# Designing a minibinder against the toxin CcdB

The target is the toxin CcdB from Sphingomonadaceae.

Target sequence: MPQFDVHRLARSSGLVVDCQSDLLSHIDSRFVVPLVRRGEAPPPARRLNPSFTIEGEEYVMLTQTAAAVRRSELGPVVGSMAHRSLDITSAIDVLIGGV

Starting binder: SKEKAEKVAKEIYEAAEKSKTLEELVEKAKEIFAKYDLDVSEYKLPNLINGGPVYILQYGPDNDSDPDDDDPTLVVTLTQDGDALTAVIVIVN

Folding the sequences together gives this model.
């Protein structure tokens, strides 16, 4: 599973970005962050909540709701945010280390 | 101010230890913000992973007309994981 792939959840229509390091791909858990459609998200906080366009729609990364899930909870890959890796890692840094 | 944000965070963490329901914690958190004269917005979203609600309380320096505004944003996220109430508190500059 490549880091920064976007998955639809297996049991819902929700989207998550997989932030698990490729070096840890052998373990069953994945560290994921929900992506919420912009109209459904709180106002984005600077650096914490970057936005992405996925298949023509705007999503907000709700970094503060990050979670670990089992691989079986992840459905099909619908895209990749690897080209935005610095924005994603910067958001996670705000969550765990501040700026 | 940053000093107010840190006091709010400390009190919310203490409230999370004492509260028995997520809704009780949300109400206590709003009272804490009001105590420090911080006007918060409340958002309720589904927890896509665990189910149930996610509550987000945001204080932002939305001085929407003020040109000197670099005030921090305070983001408080309140959830329930099993029997445990969880608060994630982020100060964003």
């Amino acid at each position: 599973m490549p880091q920064f792939d976007v998955h639809r959840l297996a049991r819902s229509s929700g989207l998550v970005v997989d932030c698990q390091s490729d070096l840890l791909s052998h373990i069953d858990s994945r560290f994921v962050v929900p992506l919420v459609r912009r109209g459904e998200a709180p106002p984005p906080a600077r650096r914490l909540n970057p936005s992405f366009t996925i298949e023509g729609e705007e999503y907000v990364m709700l970094t503060q709701t990050a979670a670990a899930v089992r691989r079986s909870e992840l459905g099909p890959v619908v895209g990749s945010m690897a080209h935005r890796s610095l924005d994603i890692t910067s958001a996670i840094d705000v969550l765990i280390g501040g700026v | 101010s940053k000093e107010k944000a840190e006091k709010v965070a400390k009190e919310i963490y203490e409230a999370a230890e004492k509260s028995k329901t997520l809704e009780e914690l949300v109400e206590k958190a709003k009272e804490i913000f009001a105590k420090y004269d911080l006007d918060v917005s409340e958002y309720k979203l589904p927890n896509l992973i665990n189910g149930g609600p996610v509550y987000i309380l945001q204080y932002g320096p939305d001085n929407d007309s003020d040109p000197d505004d670099d005030d921090p944003t305070l983001v408080v996220t309140l959830t329930q994981d099993g029997d445990a109430l969880t608060a994630v508190i982020v100060i964003v500059n």

Every structure and binding outcome described here is a computational prediction, not a measurement.

## Mutant 1

What happens when the starting binder takes I49M, I56V and V90Y?

Its loop residue Ile49 touches target Pro34, Ala67 and Val69, while strand residues Ile56 and Val90 meet target Pro42 and Leu48, respectively. Predicted affinity decreases sharply. No reliable bound arrangement emerges, so the contacts cannot show which mutation is responsible.

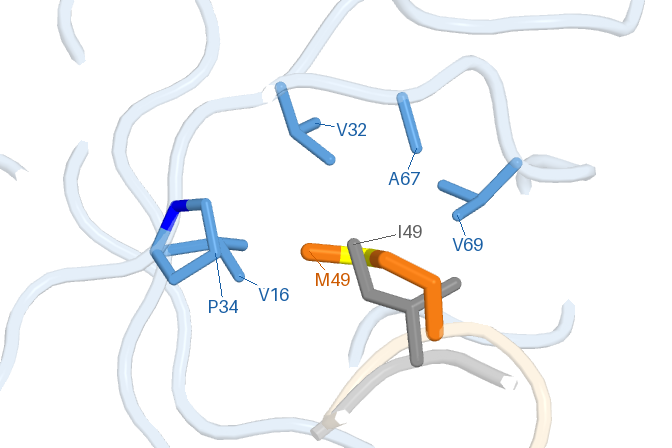
I49M near target Pro34, Ala67 and Val69, with the old side chain gray, the new one orange and target residues blue. Here and below, any dashes link polar atoms that lie close in one sampled model; a bond that most other predictions lack is treated as absent in the text.

## Mutant 2

How does the starting binder respond to L48P, I49F and D69P?

All are loop positions. Binder Leu48 only grazes the target around Leu9 and Pro34, Ile49 rests on target Pro34, Ala67 and Val69, and Asp69 makes no steady contact. The predicted effect is positive, and this mutant becomes the current lead.

Pro48 sits against target Leu9 and Pro34, with a backbone hydrogen bond to target Ser12. Phe49 keeps the isoleucine's partners and adds target Leu9, Val16 and Val32, while Pro69 stays unengaged. The aromatic ring probably fills this hydrophobic patch better and proline may steady the loop, though neither is tested alone.

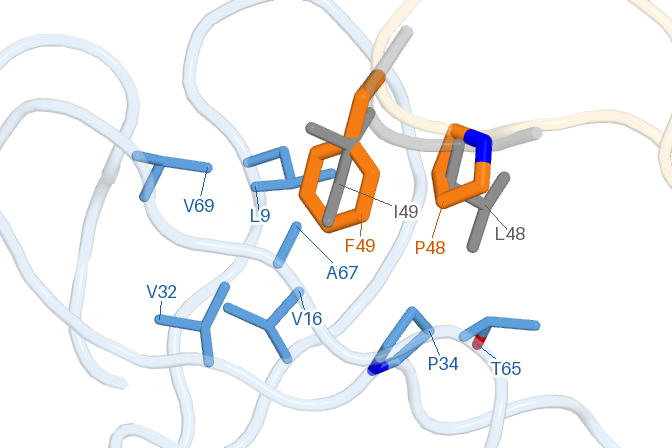
I49F and L48P with target Leu9, Val16, Val32, Pro34, Ala67 and Val69.

## Mutant 3

What do P48W, Q58Y and D62M do to the current lead?

Pro48 holds target Leu9, Ser12 and Pro34, Gln58 in strand 2 hydrogen-bonds to the backbone of target Pro43, and loop residue Asp62 brushes target Pro44 and Ala45. The result is a much poorer predicted binder.

Trp48 meets target Pro34, Val36 and Leu62, and Tyr58 and Met62 both touch target Pro43. The new nonpolar contacts apparently cannot make up for the lost hydrogen bonds, or for binder Val90 releasing target Val94 and Leu95.

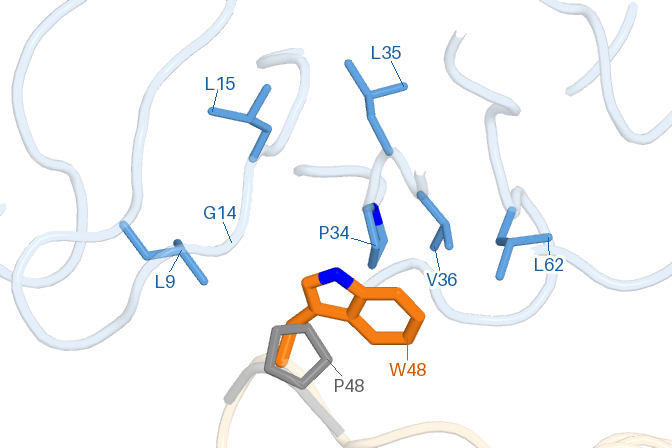
P48W among target Leu9, Pro34, Val36 and Leu62.

## Mutant 4

Where do Y43M, V88N and I91T take the design?

Tyr43 in strand 1 covers target Pro42 and Pro43. In strand 4, Val88 skims target Gln64 and Leu95, and Ile91 skims target Gly98. Predicted affinity decreases.

Met43 shifts to target Ala41 and Pro42, and binder Leu45, Thr77 and Val90 lose contacts. Making strand 4 more polar may loosen the neighboring packing.

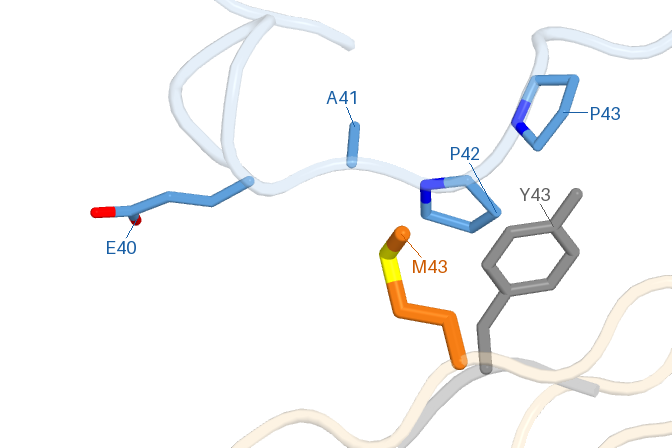
Y43M beside target Ala41, Pro42 and Pro43.

## Mutant 5

What is the effect of V92A alone?

In the current lead, Val92 of strand 4 leans on target Val94. The mutant is expected to be a weaker binder. Ala92 hardly reaches that valine, and binder Asn93 loses its backbone hydrogen bond to target Arg46. A methyl group seems too small to seat this end of the strand.

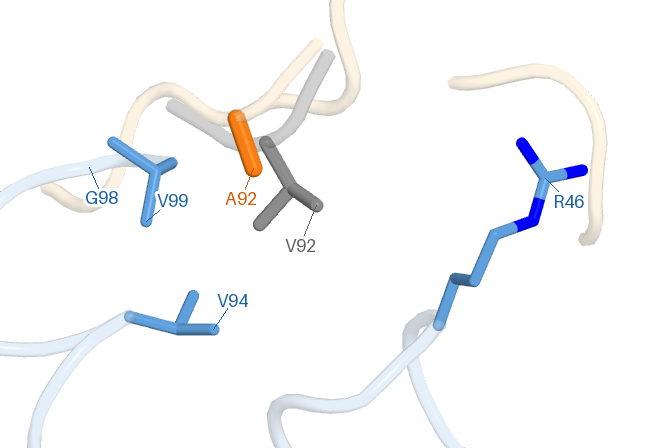
V92A with target Arg46, Val94, Gly98 and Val99.

## Mutant 6

How do Y55R, Q58M and V90T fare together?

Tyr55 in strand 2 has no steady partner, Gln58 bonds to the backbone of target Pro43, and Val90 nestles against target Leu48, Val94 and Leu95. The predicted effect is strongly negative.

Arg55 remains unengaged, Met58 touches target Pro43 without a hydrogen bond, and Thr90 gives up target Leu95. Binder Pro48 also loses target Leu9 and Ser12. The missing bonds and a hydroxyl in a greasy patch are plausible causes.

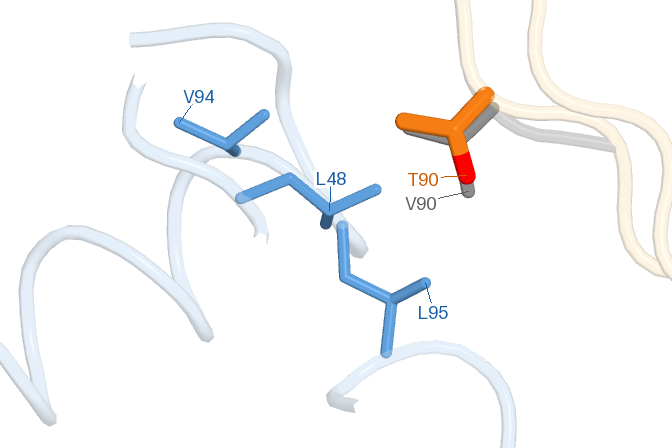
V90T against target Leu48, Val94 and Leu95.

## Mutant 7

What follows from Y43T on its own?

The binder's tyrosine lies across target Pro42 and Pro43. Predicted affinity is essentially unchanged, and the current lead stays. Thr43 keeps only target Pro42, while binder Leu45 moves to target Glu40 and binder Asn93 gains a backbone hydrogen bond to target Arg47. The ring appears dispensable, perhaps because these adjustments compensate.

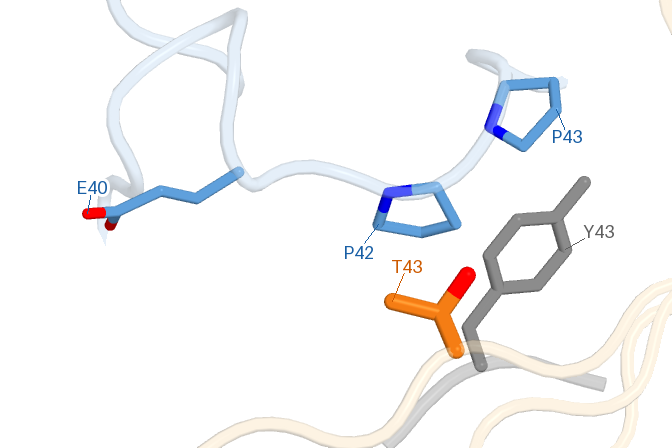
Y43T next to target Glu40, Pro42 and Pro43.

## Mutant 8

And what about Y43E?

The same tyrosine over target Pro42 and Pro43 is replaced, this time giving a poorer predicted binder. Glu43 retains target Pro42, but binder Leu45 loses that proline and binder Asn93 loses its bond to target Arg46. Since threonine is tolerated, the trouble may be a negative charge near target Glu40.

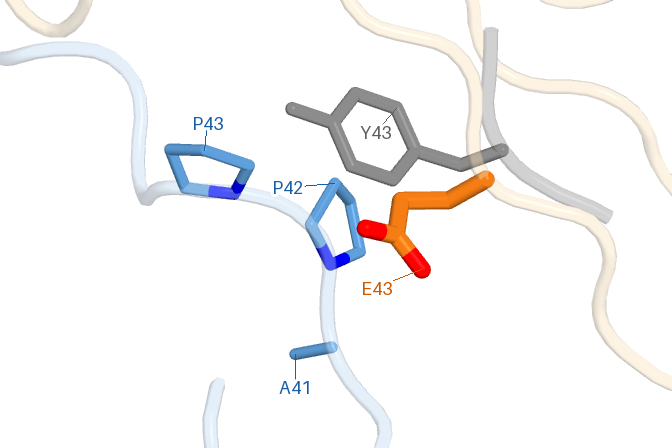
Y43E alongside target Ala41, Pro42 and Pro43.

## Mutant 9

What comes of V54L, V88P and I91R?

These strand residues touch the target only lightly: Val54 at target Thr65, Val88 at target Gln64 and Leu95, and Ile91 at target Gly98. Predicted affinity decreases greatly.

None of the replacements gains a firm contact, and the binder's Pro48–Phe49 loop lets go of target Leu9 and Ser12. Proline lacks the backbone NH used in strand pairing, so it may distort the sheet.

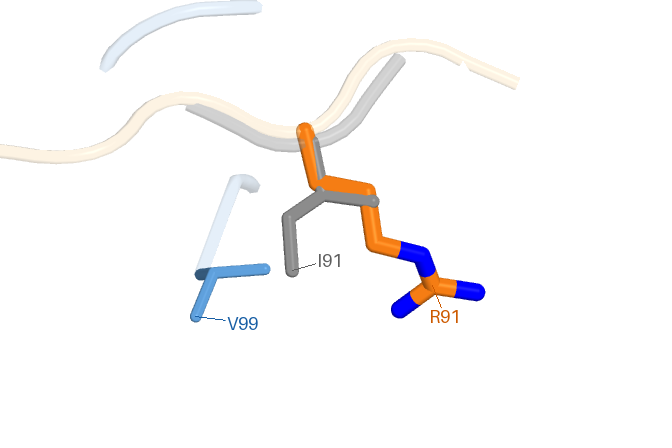
I91R near target Val99.

## Mutant 10

How does the pair Y43F and L45N perform?

Both strand 1 residues touch target Pro42, and Tyr43 also meets target Pro43. This mutant is expected to be a much weaker binder.

Phe43 keeps both prolines, whereas Asn45 trades its packing for a hydrogen bond to the backbone of target Glu40. Binder Val90 also loses target Leu95. Removing the hydrophobic leucine is the likelier cause, though it is not isolated.

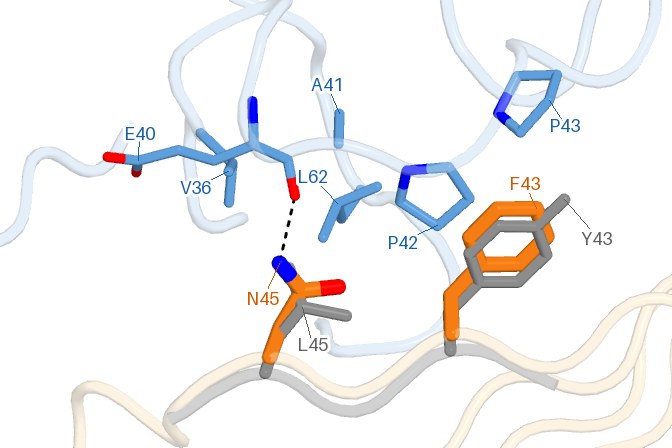
L45N and Y43F with target Val36, Glu40, Pro42, Pro43 and Leu62.

## Mutant 11

What do A34E, D39P and Y43N bring?

Ala34 in helix 2 and Asp39 in a loop have no lasting target contact, while Tyr43 covers target Pro42 and Pro43. The predicted effect is about neutral, and the mutations are not kept. Glu34 and Pro39 remain unengaged, and Asn43 holds target Pro42, again suggesting that a small neutral residue suffices here.

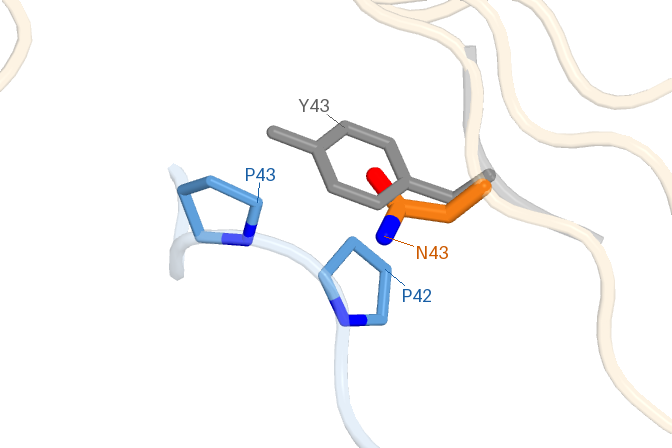
Y43N beside target Pro42 and Pro43.

## Mutant 12

How does I91Y compare with the current lead?

Ile91 only glances off target Gly98. Predicted affinity stays about level, so the current lead stands. Tyr91 finds no steady partner, although binder Pro72 picks up target Pro44 and Ala45. The side chain at 91 probably contributes little to the interface.

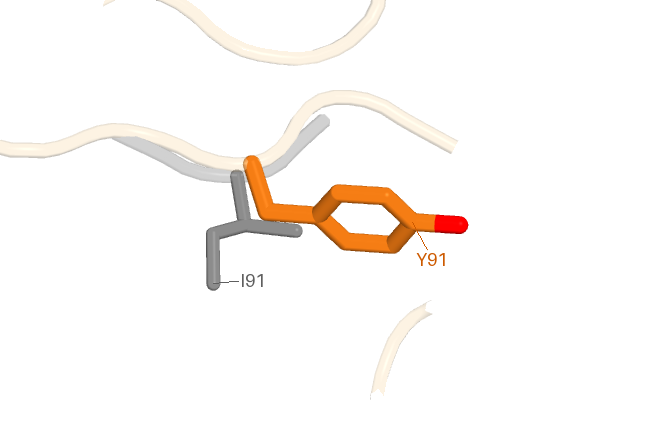
I91Y, with no target residue close enough to draw.

## Mutant 13

What does V90W do by itself?

Val90 fits against target Leu48, Val94 and Leu95. The mutant is a far poorer predicted binder.

Trp90 retains only target Leu95, and the binder shifts: its Ile56 and Gln58 leave target Pro42 and Pro43 for the area around target Gln64. The indole is probably too bulky for the space that valine occupies.

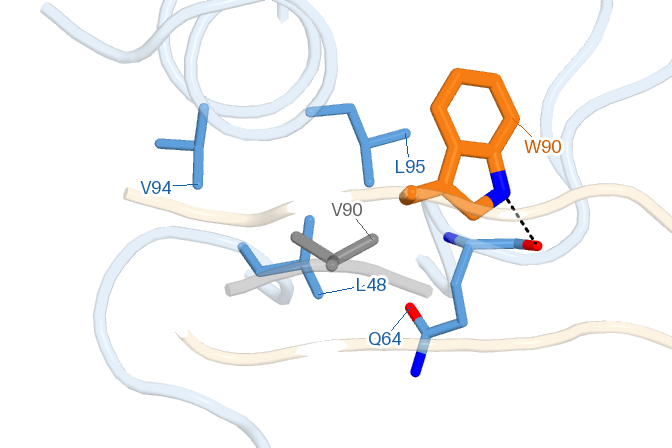
V90W among target Leu48, Gln64, Val94 and Leu95.

## Mutant 14

What if T77L is combined with V90M?

Thr77 in strand 3 rests on target Gln64, and Val90 on target Leu48, Val94 and Leu95. Predicted affinity decreases steeply. The complex cannot be modelled with confidence, so crowding by the larger side chains is only a guess.

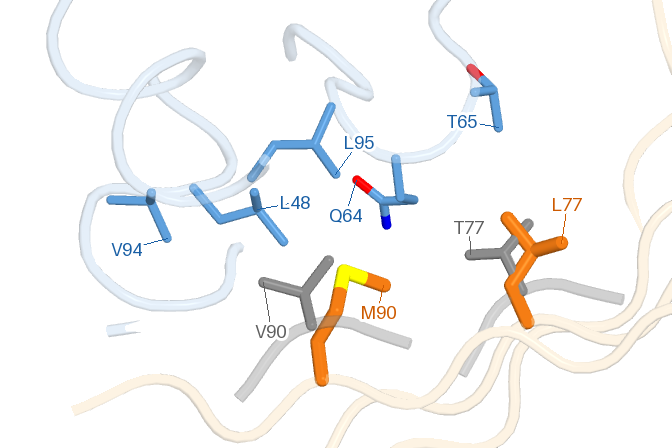
V90M and T77L with target Leu48, Gln64, Val94 and Leu95.

## Mutant 15

How do Y43K and Q58M turn out?

Tyr43 lies on target Pro42 and Pro43, and Gln58 bonds to the latter's backbone. The predicted effect is negative.

Lys43 keeps only target Pro42, and Met58 touches target Pro43 and Ala45. Methionine cannot donate glutamine's hydrogen bond, which may explain the loss, although the new charge could also contribute.

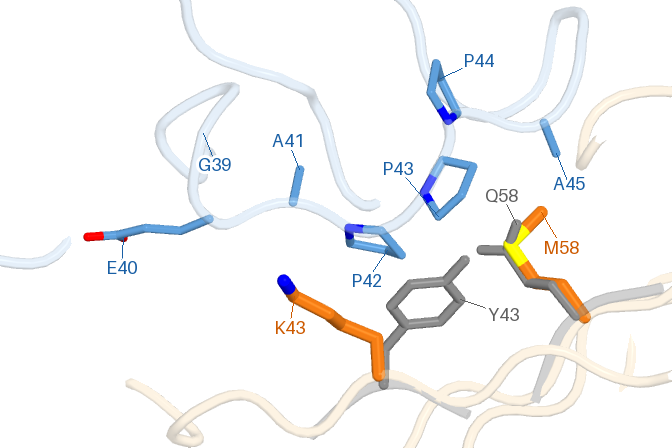
Q58M and Y43K along the target stretch from Gly39 to Ala45.

## Mutant 16

What happens with D62E and T73I?

Loop residue Asp62 brushes target Pro44 and Ala45, and Thr73 in strand 3 just reaches target Ala45. Predicted affinity increases, making this the current lead.

Glu62 lies against target Pro43, and Ile73 against target Ala45 and Arg46. Binder Asp71 and Val92 gain backbone hydrogen bonds to that arginine. The larger side chains may close a gap along this target loop, though their separate shares are unknown.

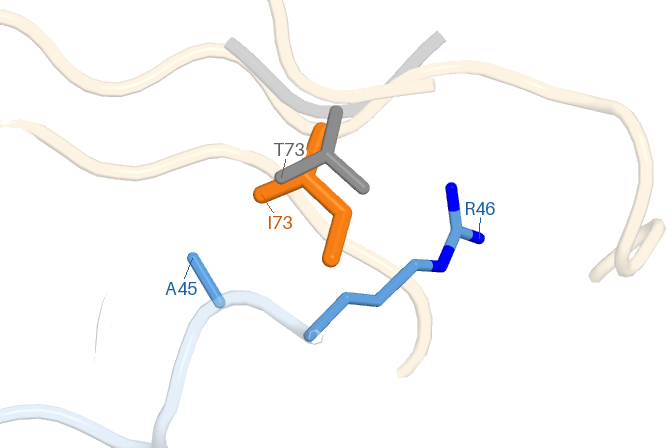
T73I beside target Ala45 and Arg46.

## Mutant 17

How does this lead respond to I56T, D71E and I91V?

Ile56 in strand 2 contacts target Pro42, loop residue Asp71 makes a backbone hydrogen bond to target Arg46, and Ile91 skims target Gly98. A much weaker binder is expected.

Thr56 and Glu71 keep only faint contact with those partners, and Val91 stays marginal. Lost hydrophobic cover on the proline and the missing bond may both matter.

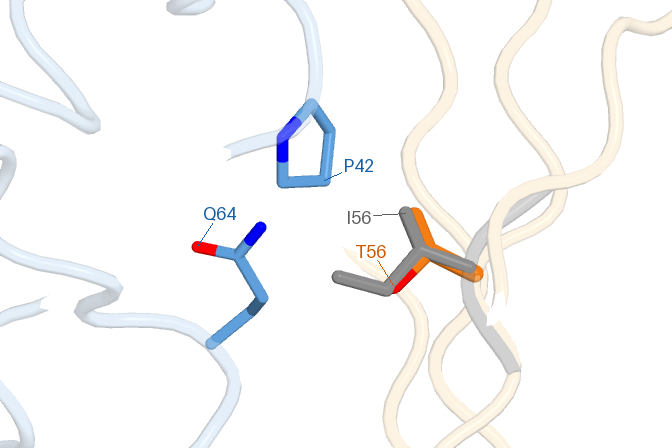
I56T with target Pro42 and Gln64.

## Mutant 18

What results from V54I, I73H and I91A?

Ile73 presses on target Ala45 and Arg46, while Val54 and Ile91 graze target Thr65 and Gly98, respectively. Predicted affinity decreases.

Ile54 gains firmer contact with target Thr65, but His73 scarcely meets target Ala45. Binder Asp71 loses its bond to target Arg46, and binder Val90 releases target Val94 and Leu95. A polar ring may suit position 73 less well than a branched hydrocarbon.

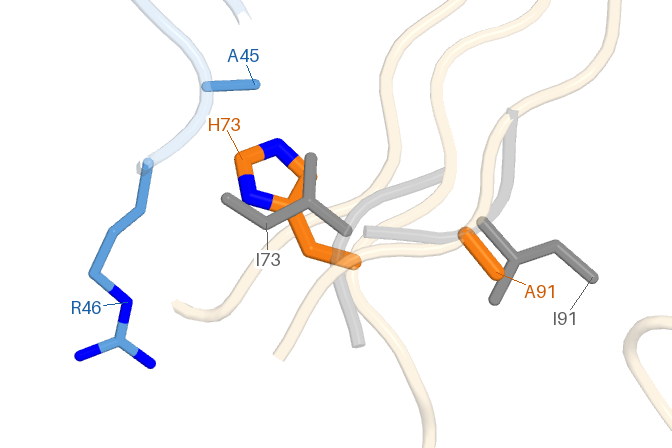
I73H and I91A, shown with target Ala45 and Arg46.

## Mutant 19

What is the effect of A5M alone?

Ala5, in helix 1, makes no steady contact with the target. The mutant is a better predicted binder and becomes the current lead. Met5 makes no steady contact either, so the interface does not explain the gain. An effect on the binder's own fold is possible.

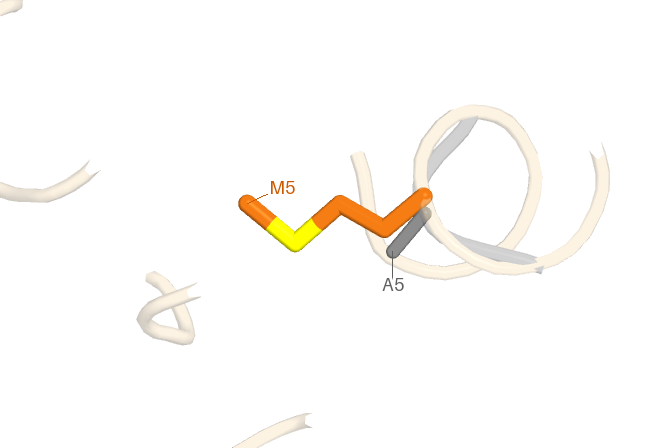
A5M, with no target residue near enough to be shown.

## What does this target want from a binder?

The best design is mutant 19, which carries A5M, L48P, I49F, D62E, D69P and T73I. It is expected to be a much stronger binder than the starting design, and its interface is modelled with confidence.

Final binder: SKEKMEKVAKEIYEAAEKSKTLEELVEKAKEIFAKYDLDVSEYKLPNPFNGGPVYILQYGPENDSDPDPDDPILVVTLTQDGDALTAVIVIVN

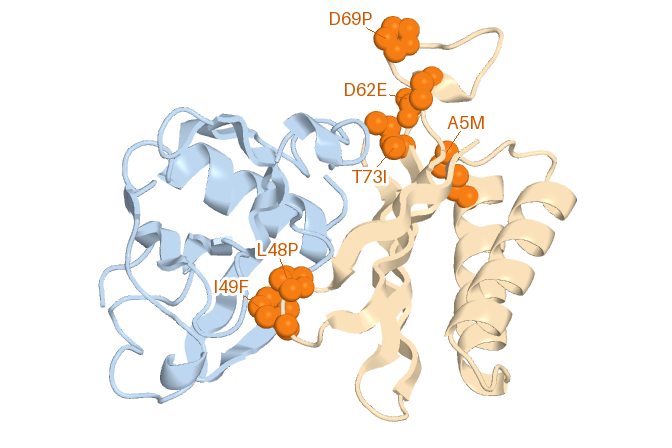
The final complex, with the target pale blue, the binder pale orange and the side chains that differ from the start as orange spheres.

The predictions favor proline and phenylalanine at binder positions 48 and 49, together covering the hydrophobic patch of target Leu9, Val16, Val32, Pro34, Ala67 and Val69.

Along the target loop from Pro42 to Arg46, they favor nonpolar packing from binder Leu45, Ile56 and Ile73, the reach of Glu62, and a hydrogen bond donor at Gln58. In the final model, binder Pro69, Asp71 and Asn93 also make backbone hydrogen bonds to target Arg46. Most of these preferences are inferred from combined mutations.

Against target Leu48 and Val94, the predictions favor compact valines at binder positions 90 and 92, with binder Val75 and Thr77 meeting target Gln64.

Binder position 43 tolerates threonine or asparagine, and 91 tolerates tyrosine. Single mutations argue for avoiding great bulk at 90, a smaller side chain at 92 and a negative charge at 43. Combined mutations warn, less directly, against tryptophan at 48, proline in strand 4, polar replacements at 45, 56 or 73, and giving up the hydrogen bond at 58.